# Fitting a minibinder to a putative DNA repair methyltransferase

How can a small helical protein grip a surface that is both greasy and charged? The site on this target, a putative methylated-DNA-[protein]-cysteine S-methyltransferase from the Terrabacteria group, mixes aromatic rings with arginines. Rings generally favor close packing, while charged groups need water or polar partners.

Target sequence: MTQSGSTSAPSTSLYQRFYEVVRRIPPGRVATYGQVARVAGYPGYARQVGYALFRLQGQNTDIPWQRVINAQGRISYSPFRLGYDDLQKALLQAEGIHFDAEGQVDLQQFGWDPGEA

Starting minibinder, 76 residues: QDPMILLQELYERYIRRNGREPSDDEFMDVLILLDLMPDASDAEIVAEIRRQLPEFKLDDEFIDVMLRFRRLRRAQ

Backbone model:
């Protein structure tokens, strides 16, 4: 860090704020995109969370992007994600998450509670 | 400018134009297609989105913001 007084690190990337929240989701629990956005201090930014996490898929990362699903309790499938939808499901199943016959996760059972101390 | 802020403008513009929220799947598919074609020209991107997502409405104003978002992302 070499340049003077105009340090912009705390507000330089919404990506980093979302990633910090996602890191807090424990294995075997899930959060919704809207929940991550609200916990990060940006209510209404669920789509931005989705995009930030999409950019991690296919990269070597310790951020547990697989633990974020949509508000219906489903993985958002897309023909353009090249199999990462299936990978997300497999990772969550390995963590003990149950998908019903409709592909839904019970958010009351598996939902993350960020208020737990 | 942070591209994530411009993404919020895209979302809000869609709502203003159409009087409803876009499907989360449709909106995300547009963003994914932008990432899959990093070397495509503006015209090629628009044409491919129209080909792949024919039900997703792309008016000129949405396209202008979308292409600004794409250019801003590439500058990162």
């Amino acid at each position: 860090m070499t340049q003077s007084g105009s340090t912009s690190a705390p507000s330089t990337s919404l990506y980093q704020r979302f990633y910090e929240v996602v890191r807090r989701i424990p294995p075997g629990r899930v959060a919704t995109y809207g929940q991550v956005a609200r916990v990060a201090g940006y209510p209404g930014y669920a789509r931005q969370v989705g995009y930030a996490l999409f950019r991690l898929q296919g990269q070597n990362t310790d951020i547990p992007w697989q633990r974020v699903i949509n508000a219906q309790g489903r993985i958002s499938y897309s023909p353009f994600r090249l199999g990462y939808d299936d990978l997300q499901k497999a990772l969550l199943q390995a963590e003990g998450i149950h998908f019903d016959a409709e592909g839904q996760v019970d958010l009351q059972q598996f939902g993350w509670d960020p208020g737990e101390a | 400018q942070d591209p994530m802020i411009l993404l919020q403008e895209l979302y809000e513009r869609y709502i203003r134009r159409n009087g409803r929220e876009p499907s989360d799947d449709e909106f995300m598919d547009v963003l994914i297609l932008l990432d899959l074609m990093p070397d495509a020209s503006d015209a090629e991107i628009v044409a491919e989105i129209r080909r792949q997502l024919p039900e997703f409405k792309l008016d000129d104003e949405f396209i202008d913001v979308m292409l600004r978002f794409r250019r801003l992302r590439r500058a990162q």

All structures and binding effects described here are predicted by computation, and none is measured. Each variant is compared with the reference, the best design up to that point. The first reference is the starting design, which the model cannot place on the target with confidence. Substitutions always refer to the binder.

## D35E

Problem: What happens when D35E lengthens an acidic side chain in helix 2?

Solution: Predicted binding stays about the same, and the reference is unchanged. E35 hydrogen-bonds to target Y51 and rests against target F54. The starting design offers no reliable contacts for comparison, so these cannot be counted as gains.

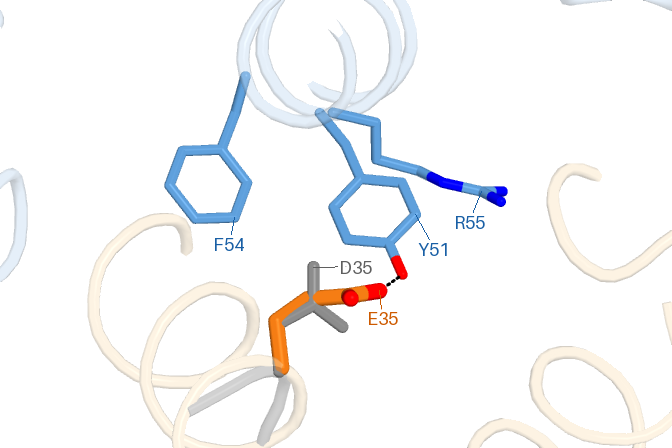
D35E beside target Y51, F54 and R55, with the old side chain in gray, the new one in orange and target residues in blue. Only one of the repeated predictions is pictured each time, with dashes for its possible hydrogen bonds; the text counts only contacts that most of the models share.

## L33V and L36V

Problem: How does helix 2 fare with two smaller side chains, L33V and L36V?

Solution: The variant comes out behind in the prediction and is dropped. Neither design docks convincingly, so contacts cannot explain why. Valine's shorter reach and lower preference for helices could matter at either position.

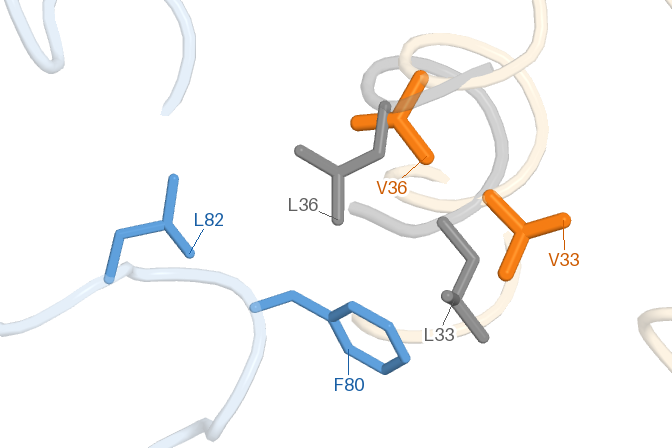
L33V and L36V with target F80 and L82.

## D2L and D29M

Problem: D2L in helix 1 and D29M in helix 2 trade acids for hydrophobic residues. What follows?

Solution: Together they are predicted to weaken binding, and neither is kept. The binder's placement remains uncertain, and the effects of the two substitutions cannot be separated.

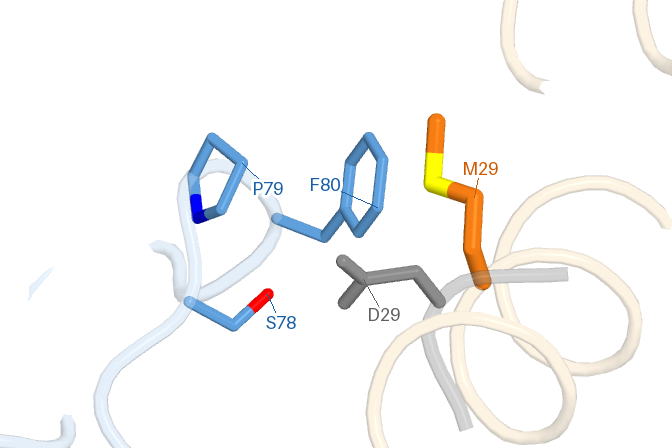
D29M near target S78, P79 and F80.

## Q8R

Problem: What does a positive charge in helix 1, from Q8R, do?

Solution: By the model, this variant is less likely to bind, so Q8 stays. An added arginine may suit an arginine-bearing site poorly, but there is no dependable complex in which to check that idea.

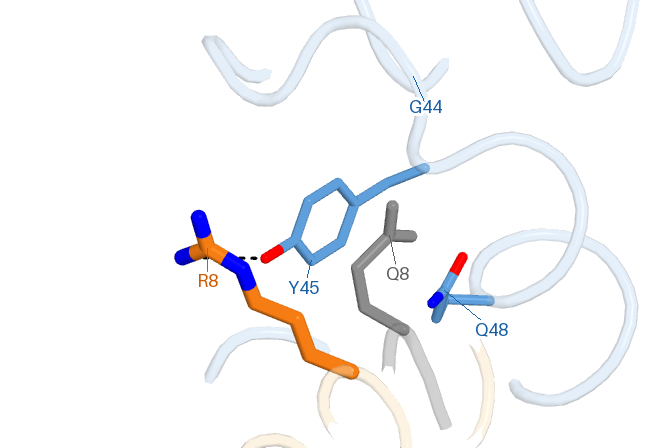
Q8R with target G44, Y45 and Q48.

## L36M

Problem: Does L36M, a more flexible hydrophobic residue in helix 2, make a difference?

Solution: It falls behind the reference in the prediction and is set aside. With no settled binding geometry for either design, the cause is unclear.

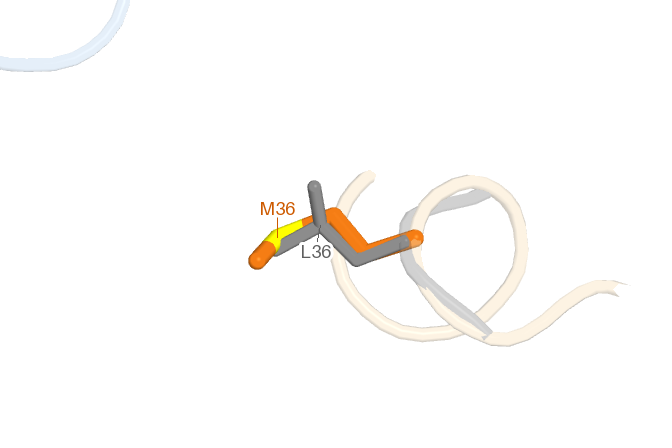
L36M, with the old binder laid onto the new pose and no target residue close enough to draw.

## L7Y and F27W

Problem: What comes of adding aromatic bulk through L7Y in helix 1 and F27W in helix 2?

Solution: Weaker binding is predicted, and the starting design remains the reference. Larger rings might crowd the binder's core or the interface, but the model gives no trustworthy contacts to implicate either substitution.

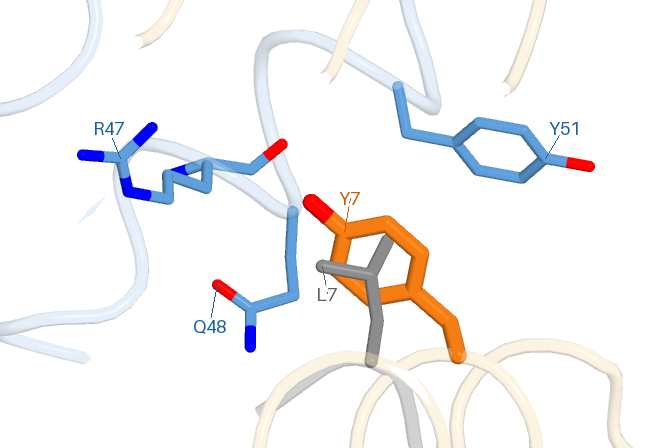
L7Y beside target R47, Q48 and Y51.

## L7I

Problem: L7I exchanges a helix 1 leucine for its isomer. How much does that matter?

Solution: The variant comes out far ahead in the prediction and becomes the reference. The binder now has a well-defined placement, with I7 lying against target Q48 and Y51. Leucine and isoleucine are equal in size and similarly hydrophobic, so shape is the likely cause: branching nearer the backbone may fit this patch better.

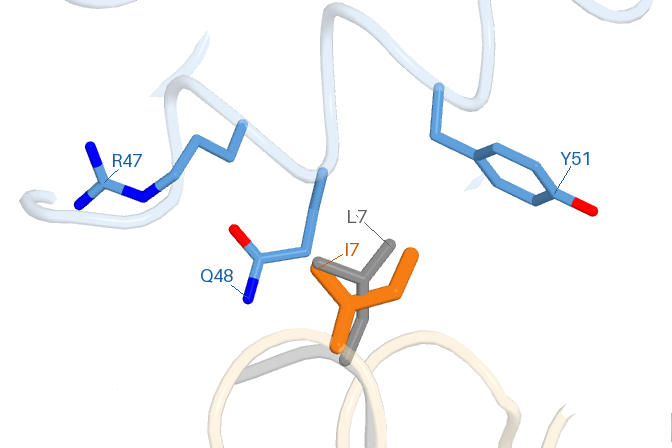
L7I with target R47, Q48 and Y51.

## D35P

Problem: How does the binder respond to a proline in helix 2, D35P?

Solution: It is far less likely to bind, by the model, and D35 is retained. In the reference, D35 hydrogen-bonds to target Y51 and touches the rings of target Y51 and F54. With proline, the binder no longer docks reliably. Proline's side chain cannot make that hydrogen bond and tends to disrupt helices, and both effects may contribute.

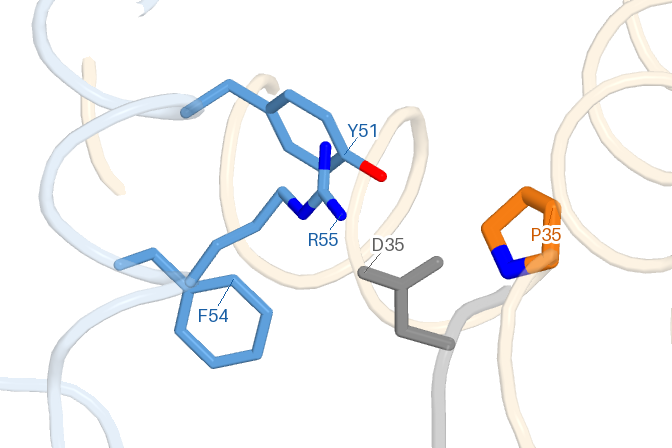
D35P, with the variant laid onto the earlier design's pose, near target Y51, F54 and R55.

## I32R

Problem: What happens when I32R replaces a hydrophobic residue in helix 2 with a charged one?

Solution: The substitution is predicted to strengthen binding greatly and joins L7I in the reference. Like I32, R32 contacts target F54, F80 and R81, although it now brings a positive charge close to that of R81. Binder L36 also gains contact with target F54. Arginine's long chain and flat tip can lie well against aromatic rings, so better packing may outweigh the repulsion.

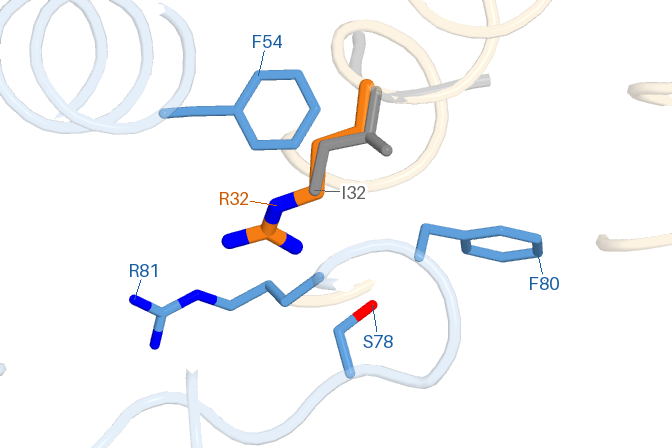
I32R among target F54, S78, F80 and R81.

## I7L and R73Y

Problem: I7L restores leucine in helix 1, while R73Y puts a ring in helix 4. How does the pair fare?

Solution: The prediction puts it far behind, so the reference keeps I7 and R73. L7 still touches target Q48 and Y51. Y73 keeps R73's packing against target Y51 and R55, adds target Y15, and hydrogen-bonds to R55 instead of Y51. The like-charge pairing with R55 disappears, but elsewhere binder M4 loses contact with target F18.

The earlier L7I result makes the return to leucine a plausible cause. R73Y is not tested alone, so its share is unknown.

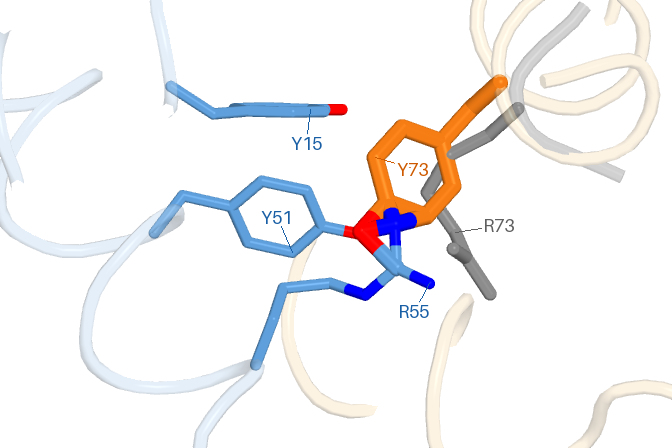
R73Y with target Y15, Y51 and R55.

## R51K

Problem: What is the effect of R51K, which swaps one basic residue for another in helix 3?

Solution: The variant is roughly level in the prediction, and the reference stands. Neither side chain keeps a lasting contact with the target, and the charge is preserved, which fits the neutral result.

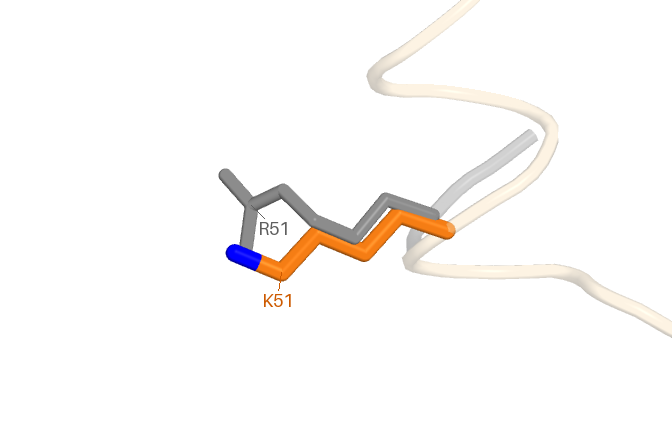
R51K, with no target residue near enough to show.

## L6A

Problem: What follows when L6A trims a side chain in helix 1?

Solution: Binding is predicted to weaken, so L6 stays. Neither residue consistently touches the target, leaving the loss unexplained by interface contacts. L6 may help support the binder's own fold or position helix 1.

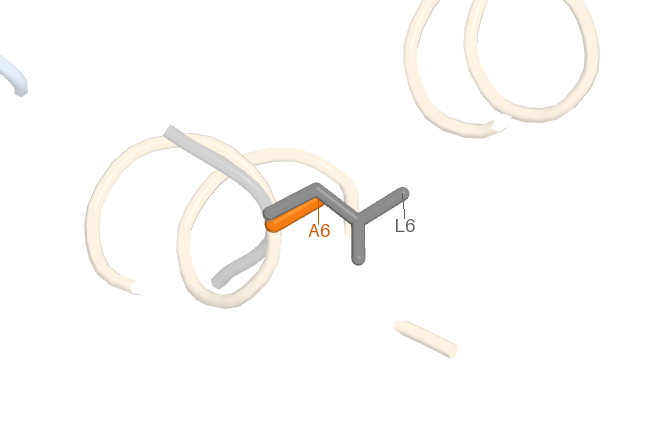
L6A, with no target residue within drawing range.

## D24N

Problem: D24N turns an acid in helix 2 into an amide of similar size. What changes?

Solution: The model makes this variant much less likely to bind, and it is discarded. D24 forms a salt bridge with target R47, whereas N24 makes only a hydrogen bond to it. Because the shape hardly changes, the negative charge appears to be what matters.

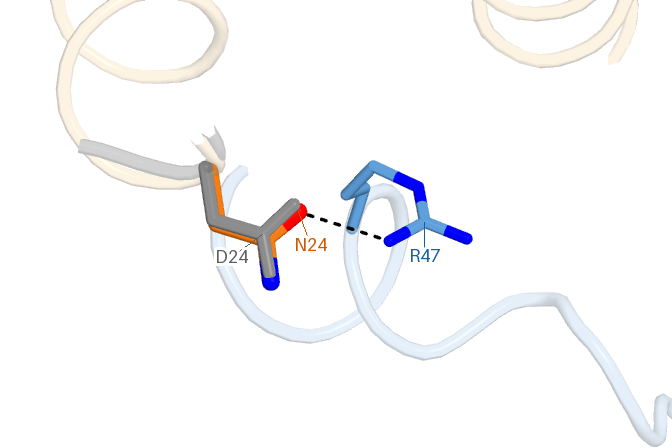
D24N beside target R47.

## Q1D and P3V

Problem: How do Q1D in the N-terminal loop and P3V in helix 1 affect the design?

Solution: This pair comes out ahead in the prediction, and both substitutions enter the reference. Neither Q1 nor P3 engages the target steadily. Now D1 hydrogen-bonds to the backbone of target L14, and V3 sits against target Y51. The interface seems to benefit from extending to the binder's tip, though neither substitution can be credited alone.

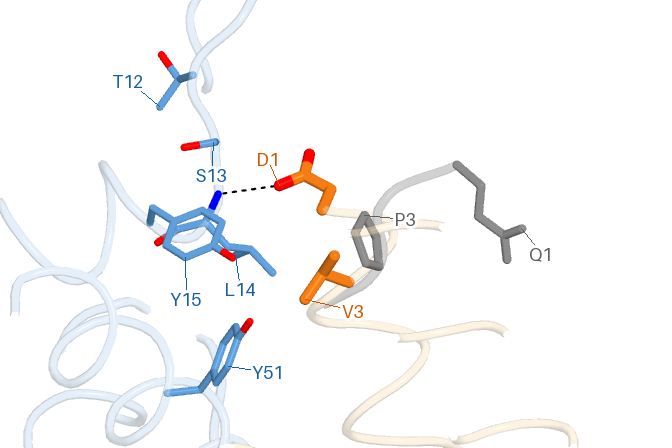
Q1D and P3V, with the old binder laid onto the new pose, near target T12, S13, L14, Y15 and Y51.

## D35G

Problem: What happens when D35G places glycine in helix 2?

Solution: A large weakening of binding is predicted, so the reference keeps D35. Its hydrogen bond to target Y51 and its packing against target Y51 and F54 are lost with glycine, which may also loosen the helix. Glutamate can make that hydrogen bond and is tolerated in the starting design, while proline and glycine cannot and fare badly. The position therefore seems to favor a helix-compatible hydrogen-bond acceptor.

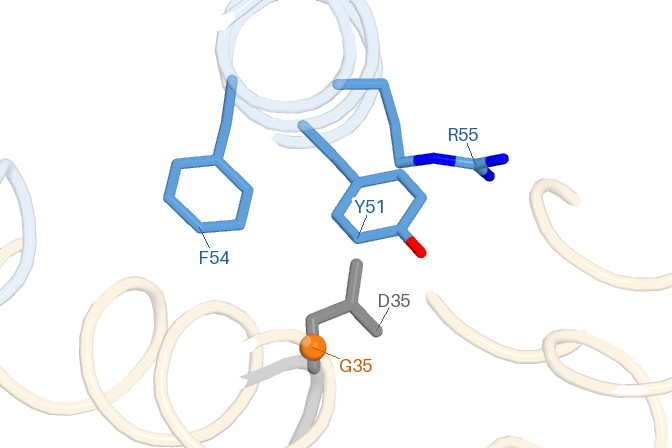
D35G with target Y51, F54 and R55.

## D1E

Problem: Does lengthening the N-terminal acid with D1E matter?

Solution: Predicted binding is essentially unchanged, and D1 remains. E1 loses the hydrogen bond to the backbone of target L14 and finds no regular partner. That bond thus appears dispensable, which hints that the earlier gain owes more to V3 or to the negative charge itself.

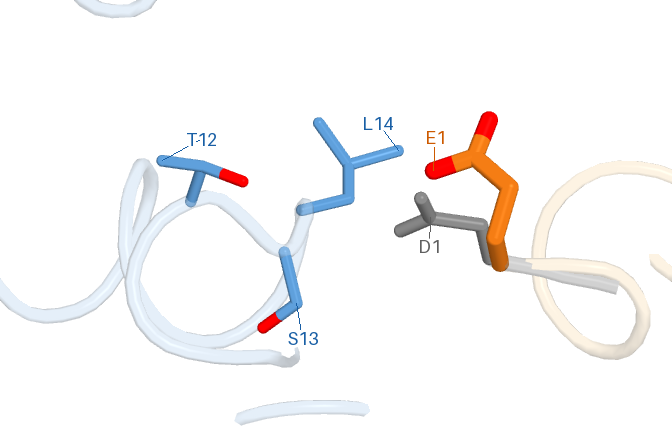
D1E near target T12, S13 and L14.

## The design with Q1D, P3V, L7I and I32R

The best design overall carries these four substitutions. It comes out far ahead of the starting design in the prediction, and its interface is modelled with confidence.

Final sequence: DDVMILIQELYERYIRRNGREPSDDEFMDVLRLLDLMPDASDAEIVAEIRRQLPEFKLDDEFIDVMLRFRRLRRAQ

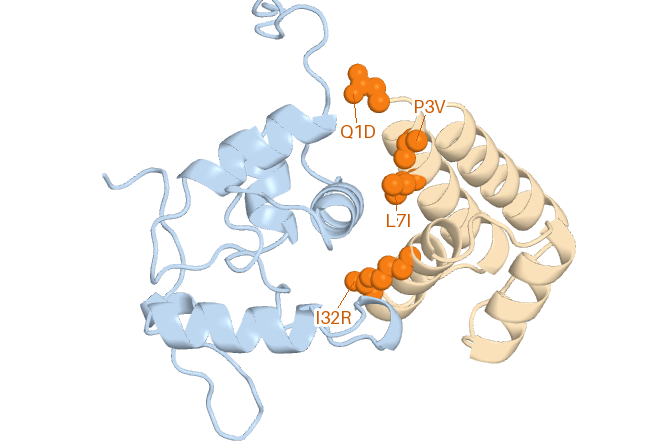
The whole final complex, with the target in pale blue, the binder in pale orange and side chains that differ from the start as orange spheres.

## What this target wants from a binder

The predictions favor a binder that surrounds target Y51. Binder V3, I7, M28, L31 and F69 supply hydrophobic packing, while D35 and R73 hydrogen-bond to it. Isoleucine is preferred over leucine at position 7, and position 35 appears to need an acceptor such as aspartate. Nearby, binder M4 nestles among target L14, Y15, F18, Q48 and A52, and binder Q8 hydrogen-bonds to target Q48.

At target R47, the model favors a negative charge from binder position 24, with binder Y11, F27 and M28 packed around the arginine. The aromatic patch of target F54 and F80 is covered by binder R32, L33 and L36, with arginine much preferred over isoleucine at position 32 despite the neighboring positive charge.

The predictions argue against neutralizing binder D24, putting proline or glycine at position 35, or trimming L6 to alanine, even though it lies outside the interface. Q8R, L36M and the paired valines at positions 33 and 36 are also disfavored, though they are tested only in the starting design. Charge-preserving substitutions at binder positions 1 and 51 make little predicted difference.